Interviewer: The target is the acyl carrier protein MbtL from Actinomycetes: MTSSPSTVSTTLLSILRDDLNIDLTRVTPDARLVDDVGLDSVAFAVGMVAIEERLGVALSEEELLTCDTVGELEAAIAAKYRDE

The starting antibody Fv, numbered sequentially along each chain, is: VH: QVQLVESGGGVVRPGRSLRLSCAASGFTLIEYDMNWVRQAPGKGLEWVAYIFSGLGTKYYRDSVKGRFTISRDDSKNTLYLQMNSLRTEDTAVYYCARYEDFRDPNGRYVQVLDVWGLGTTVTVSS VL: DIVMTQSPLSLSVTPGEPASISCRSSQSLLGSKGKNFLDWYLQKPGHSPQLLIYLASNRFSGVPDRFSGSGSGTEYTLKISRVEAEDVGVYYCMQDLELSLTFGQGTKLEIK

Computed backbone of the complex, before any changes:
């Protein structure tokens, strides 16, 4: 019957942990994607492919460039997912 | 059955603090986006704060930013609203409300505030 | 913030007669995929709000078919084809296009 917006958050966390080998103890909403989490351009590309595969949504390069923190990335993905 | 029950309201003087609790039963709170919405006496509904499922990213109405903190305790299945530096304009019944996702009969993704708590009353007066 | 303006703020209706409530938003609530991010809620006396209509025009589960919603963009209407005594309360439109949700002022419906 129903699915939760937690699908976005839990999918994002599983991609960070499982696909990108990120230590989730460093992942908070305010954590900066590059400086704190340590995502480089390859990791972003791998992550976005995984997001599209699992959630059916894609962020444009412009949308990604406006995201500095994990929380901002989550919100951008959620907005795309909600508009489906 | 799915239920939200708020508690922690009371009568306090301006400048004081209160912590509201919202106990969830019948569902796992961390799986849902959650909100606090308030209603001043004789007035309409006003959104206060939002917390995303999972990561717990938080958003607030401008008038409460810096004073209120939404949070949750996953082990207690409970949502909180910490209210500091209370003002008379914060006087209201406070509801917690769950965002529920579903695919409607037309296949569209829908997000609605489907479950509301019973409310807890906060009165801020001299 | 998106400002939601309802009219009228109060109405009295003879049982069995229709009622109509308008809601206007300060900006379009129409999403890129054609969704109108506008919901309607009813707060019955002494109760917490309950959902009636989602995405401008869709009745939520258990809502009687005498309730209907319409509109797009910046203007929306809730109609009750034949008002019943159980319909008394305050009706709110709400936008959730943005995370900072905003409600209309409410429309109090009474039976006369």
């Amino acid at each position: 019957m129903t699915s939760s917006p937690s699908t976005v958050s839990t999918t994002l966390l599983s991609i960070l942990r499982d696909d990108l080998n990120i230590d989730l103890t460093r992942v908070t909403p305010d954590a900066r994607l590059v400086d704190d989490v340590g995502l480089d351009s390859v990791a972003f590309a791998v992550g976005m492919v995984a997001i599209e595969e699992r959630l059916g949504v894609a962020l444009s390069e412009e949308e990604l460039l406006t995201c500095d923190t994990v929380g901002e990335l989550e919100a951008a993905i959620a907005a795309k997912y909600r508009d489906e | 059955q799915v239920q939200l029950v708020e508690s922690g309201g009371g009568v306090v003087r301006p400048g004081r603090s209160l912590r509201l609790s919202c106990a969830a039963s019948g569902f796992t709170l961390i799986e849902y986006d959650m909100n606090w919405v308030r209603q001043a006496p004789g007035k309409g509904l006003e959104w206060v704060a939002y917390i995303f499922s999972g990561l717990g990213t938080k958003y607030y109405r401008d008038s409460v930013k810096g004073r209120f903190t939404i949070s949750r305790d996953d082990s207690k299945n409970t949502l909180y609203l910490q209210m500091n530096s209370l003002r008379t304009e914060d006087t209201a019944v406070y509801y917690c409300a769950r965002y529920e996702d579903f695919r409607d009969p037309n296949g569209r993704y829908v997000q609605v505030l489907d479950v509301w708590g019973l409310g807890t009353t906060v009165t801020v007066s001299s | 913030d998106i400002v939601m303006t309802q009219s009228p703020l109060s109405l009295s209706v003879t049982p069995g007669e229709p009622a109509s409530i308008s809601c206007r938003s300060s900006q379009s609530l129409l999403g890129s995929k054609g969704k109108n991010f506008l919901d309607w809620y009813l707060q019955k006396p002494g109760h917490s709000p309950q959902l009636l209509i989602y995405l401008a025009s869709n009745r939520f589960s258990g809502v009687p078919d005498r309730f209907s919603g319409s509109g797009s963009g910046t203007e929306y209407t809730l109609k009750i084809s034949r008002v019943e005594a159980e319909d008394v309360g305050v009706y709110y439109c709400m936008q959730d296009l943005e995370l900072s949700l905003t409600f209309g002022q409410g429309t109090k419906l009474e039976i006369k």

Designer: All structures and effects on binding here are a prediction model's estimates, not measurements.

Interviewer: Should light-chain L99F, in CDR-L3, bind worse than the starting design?

Designer: No, it is predicted to bind better, and it becomes the baseline. The leucine has no steady contact, whereas phenylalanine lies against the target's helical A75, A78, A79 and R82. Small alanines probably leave room for a broad ring. Heavy-chain Y50 and Q111 also gain hydrogen bonds to target R82, while light-chain L97 loses its own.

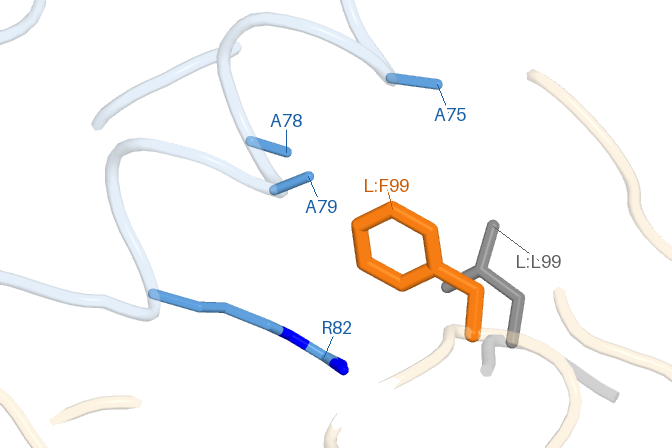
Light-chain L99F, with the old side chain gray, the new one orange and target A75, A78, A79 and R82 blue. In every panel, a dashed line is a polar contact in that particular model; the description keeps to bonds found in a majority of the models.

Interviewer: Does heavy-chain Y32A/Y109F with light-chain K33I bind more tightly than the baseline?

Designer: No, predicted binding is weaker. In CDR-H1, alanine gives up packing against target S4 and P5; in CDR-L1, isoleucine cannot keep the salt bridge to target E84. The CDR-H3 phenylalanine still meets target Y81 and adds R82. Either loss could contribute.

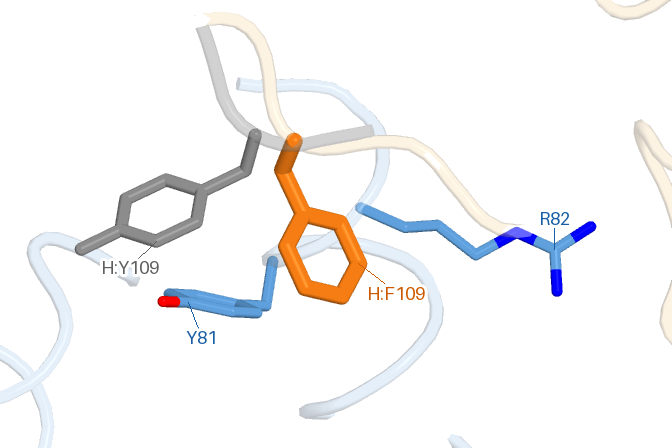
Heavy-chain Y109F beside target Y81 and R82.

Interviewer: Following the framework mutation light-chain Y54M, how does binding compare?

Designer: It is modelled as comparable, so the baseline stays. Methionine reaches target M1, where tyrosine has no steady contact, but touching a probably mobile chain end seems to add little.

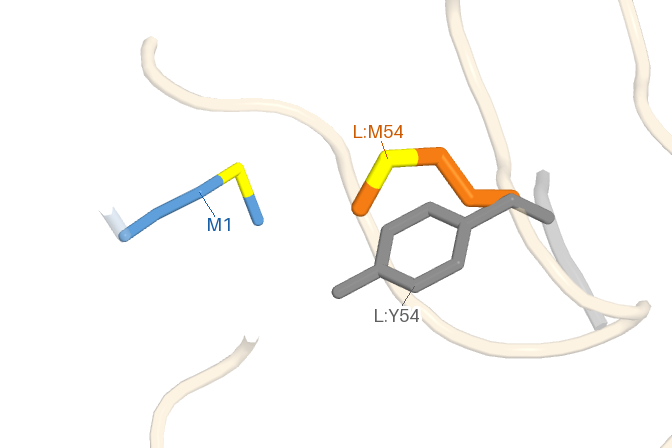
Light-chain Y54M beside target M1.

Interviewer: I need something at least as good as the baseline. Does heavy-chain E31F/G54N/L55K clear that bar?

Designer: No, it is predicted to fall far short, with no reliable placement on the target. In the baseline, CDR-H1 E31 bonds backbone to backbone with target S6, while in CDR-H2, G54 grazes target S9 and L55 rests against L13, V70 and E74. Lysine may suit that partly hydrophobic patch poorly, but its effect is not isolated.

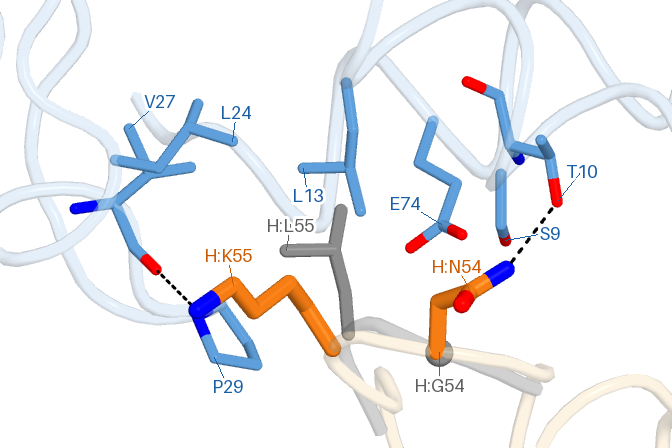
Heavy-chain G54N/L55K with target S9, L13, P29 and E74.

Interviewer: Should heavy-chain Y50F/L55G/Q111Y bind worse than the baseline?

Designer: Yes, it is expected to be worse. Y50 in CDR-H2 and Q111 in CDR-H3 both hydrogen-bond to target R82; phenylalanine lacks the necessary hydroxyl, and the new tyrosine only packs there. Glycine also removes the leucine's hydrophobic packing, so polar and nonpolar losses come together.

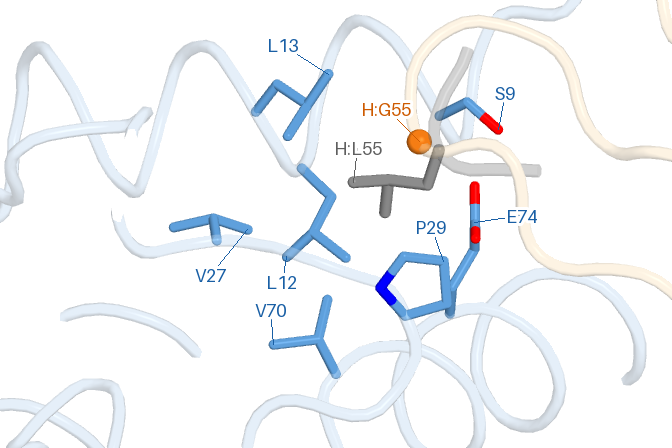
Heavy-chain L55G with target S9, L13, V70 and E74.

Interviewer: Does heavy-chain S53T/F102P/Q111R tighten binding?

Designer: No, computed binding is far weaker, and the complex is too uncertain to read. The baseline's CDR-H2 serine hydrogen-bonds to target S6 and S9, while its CDR-H3 phenylalanine and glutamine meet target M1 and R82. Proline might distort the loop, or arginine might repel target R82.

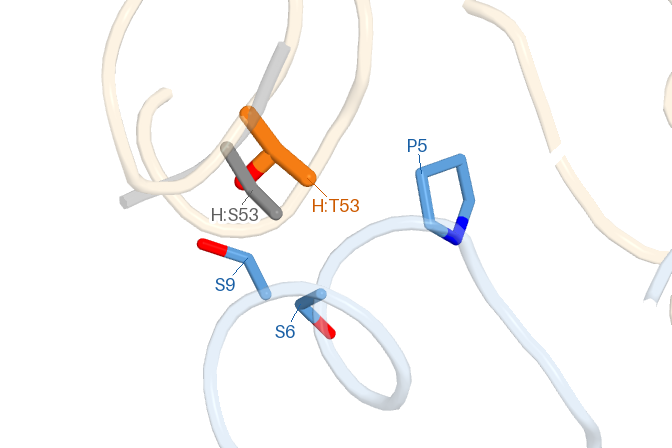
Heavy-chain S53T with target P5, S6 and S9.

Interviewer: How does heavy-chain Y32S compare with the baseline?

Designer: It is predicted to bind comparably and is not carried forward. Serine gives up packing on target S4 and P5 and only brushes S3. Heavy-chain D101 loses a backbone bond to target S4, but heavy-chain R103 and light-chain K33 gain hydrogen bonds to target Y81 and D83, perhaps compensating. This CDR-H1 ring appears dispensable.

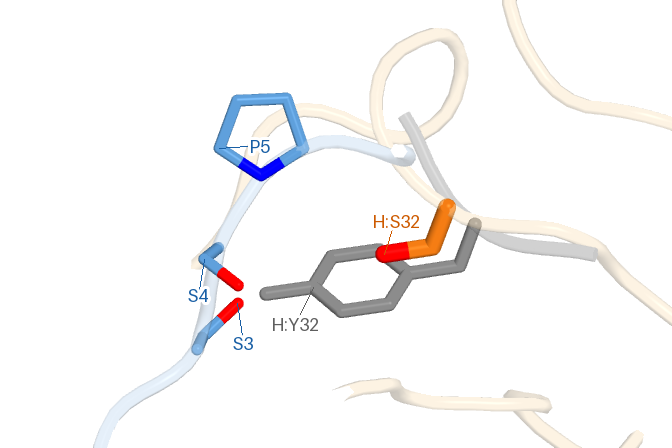
Heavy-chain Y32S with target S3, S4 and P5.

Interviewer: Does heavy-chain Y32Q with light-chain F99L/S100P at least match the baseline?

Designer: No, it falls far short in the predictions. Glutamine only skims target S3 and S4, and leucine loses the ring's packing on the target helix. Light-chain position 100 has no steady contact either way, though proline could reshape CDR-L3. Since heavy-chain position 32 tolerates serine, I suspect the light-chain mutations more.

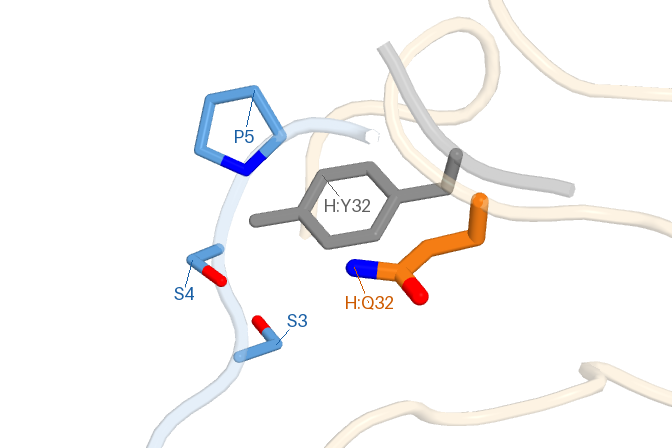
Heavy-chain Y32Q with target S3, S4 and P5.

Interviewer: Should heavy-chain V112I with light-chain F99L bind worse?

Designer: Yes, this candidate is modelled as worse. Neither residue at CDR-H3 position 112 steadily touches the target. Leucine keeps target R82 but loses A75, A78 and A79, and the hydrogen bonds from heavy-chain Y50 and Q111 disappear. That largely reverses the first candidate's gains, pointing to the missing ring.

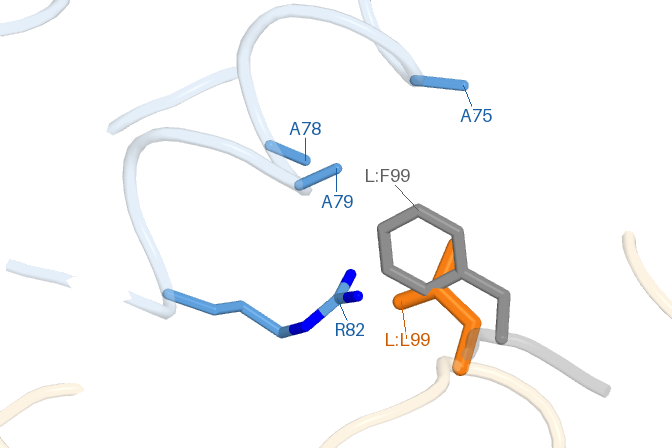
Light-chain F99L with target A75, A78, A79 and R82.

Interviewer: Does heavy-chain Y59W with light-chain S32G/K35Y bind more tightly?

Designer: No, predicted binding is far weaker. The CDR-H2 tryptophan packs more fully against target A75, but CDR-L1 loses much of its hold. Glycine keeps only the backbone bond to target D83, and tyrosine loses lysine's hydrogen bonds to the backbone of target R82 and E84. That acidic tail probably favors a positive hydrogen-bond donor.

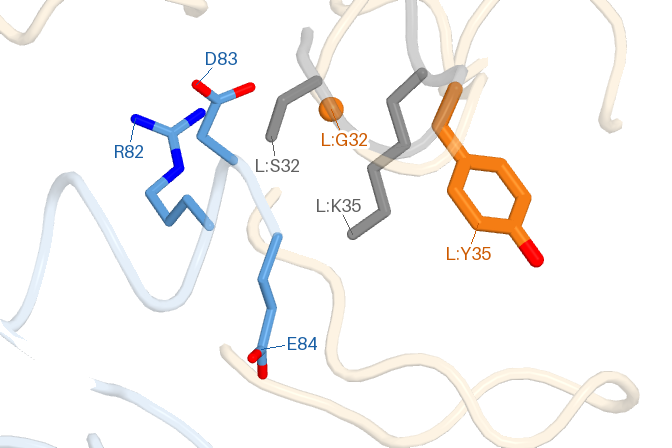
Light-chain S32G/K35Y with target R82, D83 and E84.

Interviewer: After heavy-chain F52W/L55W and light-chain F60V, how does binding compare?

Designer: It is computed to be far worse, without a dependable bound arrangement. Baseline heavy-chain F52 and L55 sit against the target helix around E74, where tryptophans may be too bulky. Valine in CDR-L2 might also miss target M1, which the phenylalanine reaches.

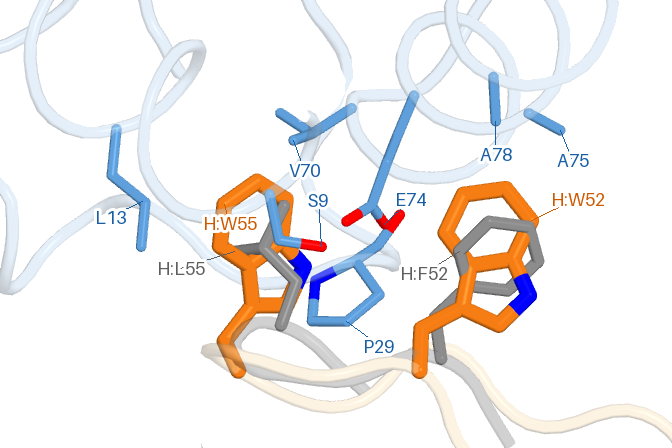
Heavy-chain F52W/L55W with target L13, V70, E74, A75 and A78.

Interviewer: Is heavy-chain E31I with light-chain E98Y/F99I at least as good as the baseline?

Designer: No, it is expected to be far worse, and no trustworthy complex emerges. In the baseline, heavy-chain E31 contacts target P5 and S6, while light-chain E98 hardly reaches target R82. Branched isoleucine may fail to cover the alanines as light-chain F99 does, though any of these mutations could contribute.

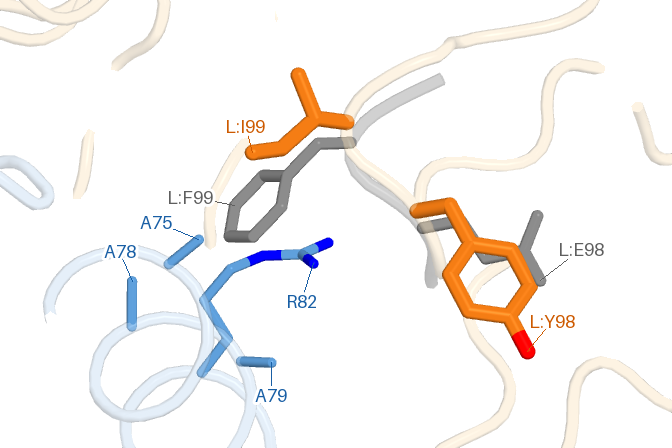
Light-chain E98Y/F99I with target A75, A78, A79 and R82.

Interviewer: Should heavy-chain Y59F with light-chain K33R bind worse?

Designer: No, it is predicted to bind better and becomes the baseline. The CDR-H2 ring just grazes target A75 with or without its hydroxyl. Arginine packs against target D83 and E84 but lacks lysine's salt bridge. These contacts do not explain the gain.

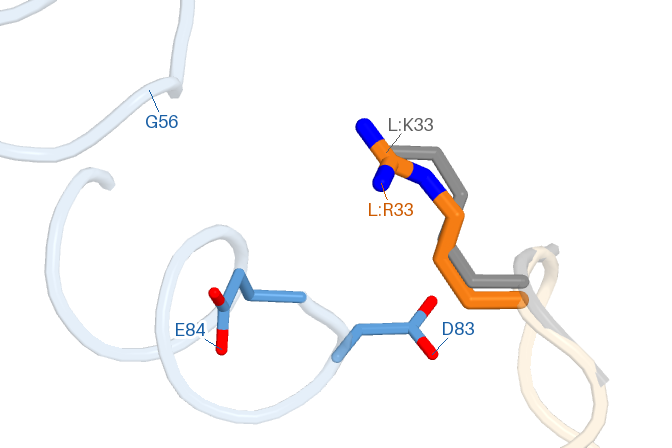
Light-chain K33R with target G56, D83 and E84.

Interviewer: Does heavy-chain F52Y/T57I bind more tightly than this new baseline?

Designer: No, modelled binding is far weaker, and the binder's placement is uncertain. In the baseline's CDR-H2, F52 covers target E74, A75 and A78, while T57 touches target G71 and hydrogen-bonds to E74. Isoleucine cannot make that side-chain bond, and tyrosine's hydroxyl may crowd a snug site.

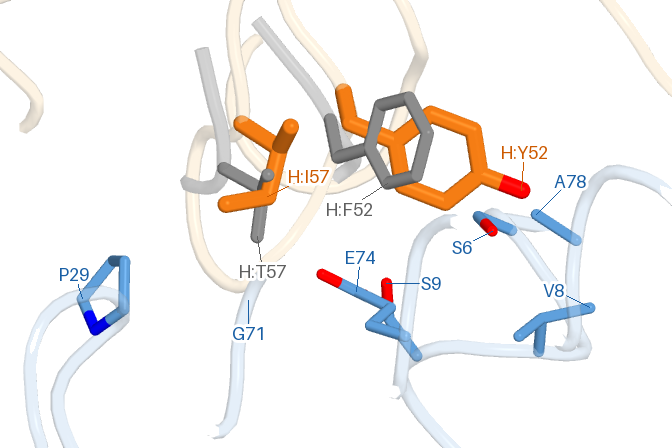
Heavy-chain F52Y/T57I with target G71, E74 and A78.

Interviewer: How does heavy-chain G54E/R103H with light-chain R33K compare?

Designer: It is predicted to bind better, and all three mutations enter the baseline. Glutamate packs against target S9 and T10, where glycine only brushes S9. In CDR-H3, histidine gives up arginine's bonds to target Y81 and E84 and merely grazes M1. The restored lysine still packs against target D83 and E84. The added CDR-H2 packing may outweigh the losses, but no mutation can take sole credit.

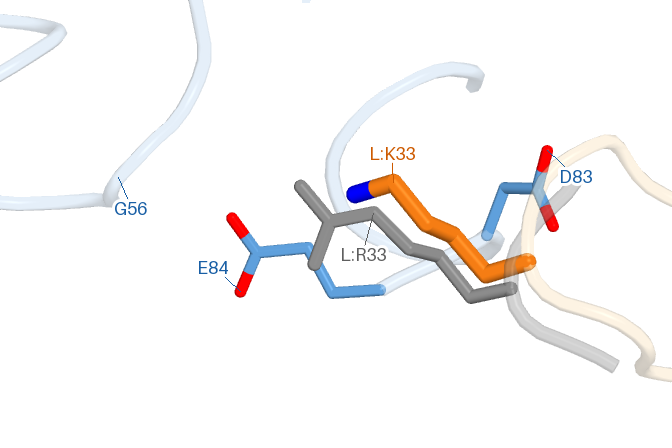
Light-chain R33K with target G56, D83 and E84.

Interviewer: Does heavy-chain F52Y/S53G with light-chain F99L clear that bar?

Designer: No, its computed binding falls far short. Tyrosine loses target A75, glycine loses the backbone bond to target S9, and leucine scarcely reaches target A75 and R82. Heavy-chain Y50 again loses its bond to target R82. The weakened contacts probably add up.

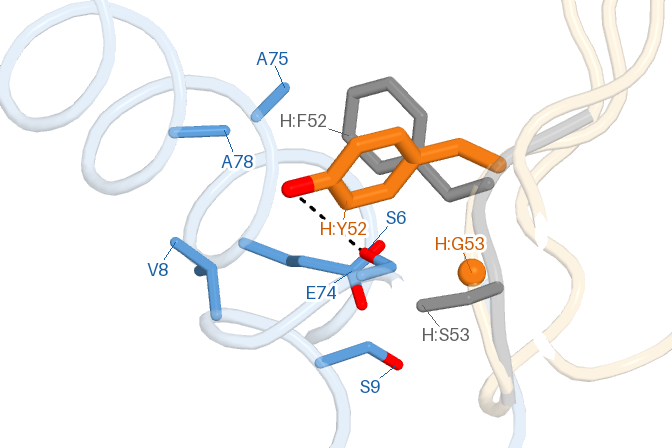
Heavy-chain F52Y/S53G with target S6, S9, E74, A75 and A78.

Interviewer: Should heavy-chain Y32H/D101N with light-chain F99D bind worse than the baseline?

Designer: Yes, far worse by prediction. Histidine trades packing on target S4 and P5 for a hydrogen bond to S3, and the CDR-H3 asparagine keeps only part of the bonding to target S4. The light-chain aspartate makes no steady contact, plausibly because a short, charged side chain suits an alanine surface poorly.

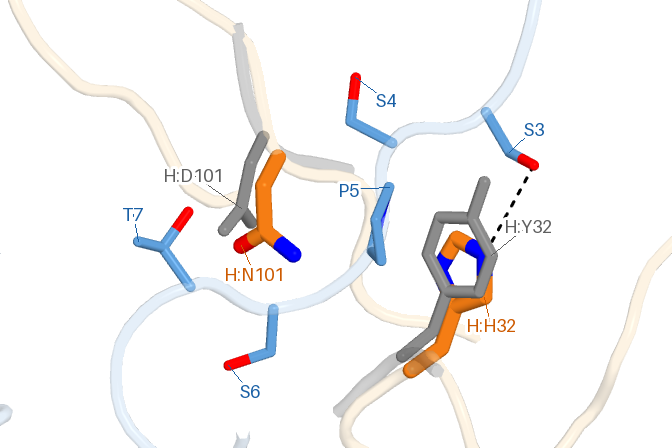
Heavy-chain Y32H/D101N with target S3, S4 and P5.

Interviewer: Which design is best overall?

Designer: The one carrying heavy-chain G54E/Y59F/R103H and light-chain L99F. It is predicted to bind far better than the start, with a confidently modelled interface: VH: QVQLVESGGGVVRPGRSLRLSCAASGFTLIEYDMNWVRQAPGKGLEWVAYIFSELGTKFYRDSVKGRFTISRDDSKNTLYLQMNSLRTEDTAVYYCARYEDFHDPNGRYVQVLDVWGLGTTVTVSS VL: DIVMTQSPLSLSVTPGEPASISCRSSQSLLGSKGKNFLDWYLQKPGHSPQLLIYLASNRFSGVPDRFSGSGSGTEYTLKISRVEAEDVGVYYCMQDLEFSLTFGQGTKLEIK

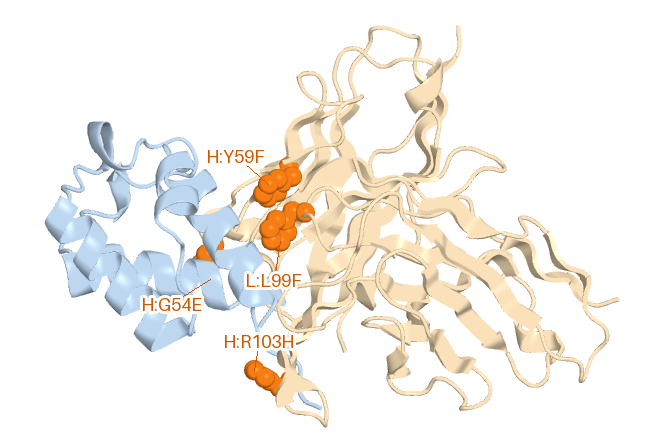
The final complex, with the target pale blue, the binder pale orange and side chains that differ from the start as orange spheres.

Interviewer: What does this target want from a binder?

Designer: The predictions most clearly favor phenylalanine at light-chain 99, against target A78, A79 and R82. Every candidate replacing it with leucine, isoleucine or aspartate fares worse. Around it, they favor hydrogen-bonding side chains at heavy-chain Y50 and Q111 for target R82, and donors at light-chain S32 and K35 for the acidic tail.

In CDR-H2, they favor F52 and L55 for hydrophobic packing, T57 for bonding to target E74, and possibly E54 for reaching target S9 and T10. Apart from light-chain F99, these preferences are inferred from combined mutations. Heavy-chain 32 tolerates serine and light-chain 54 tolerates methionine, without gain. The predictions argue against enlarging heavy-chain F52, making heavy-chain L55 tiny, charged or bulky, and stripping away the polar contacts around target R82 and D83.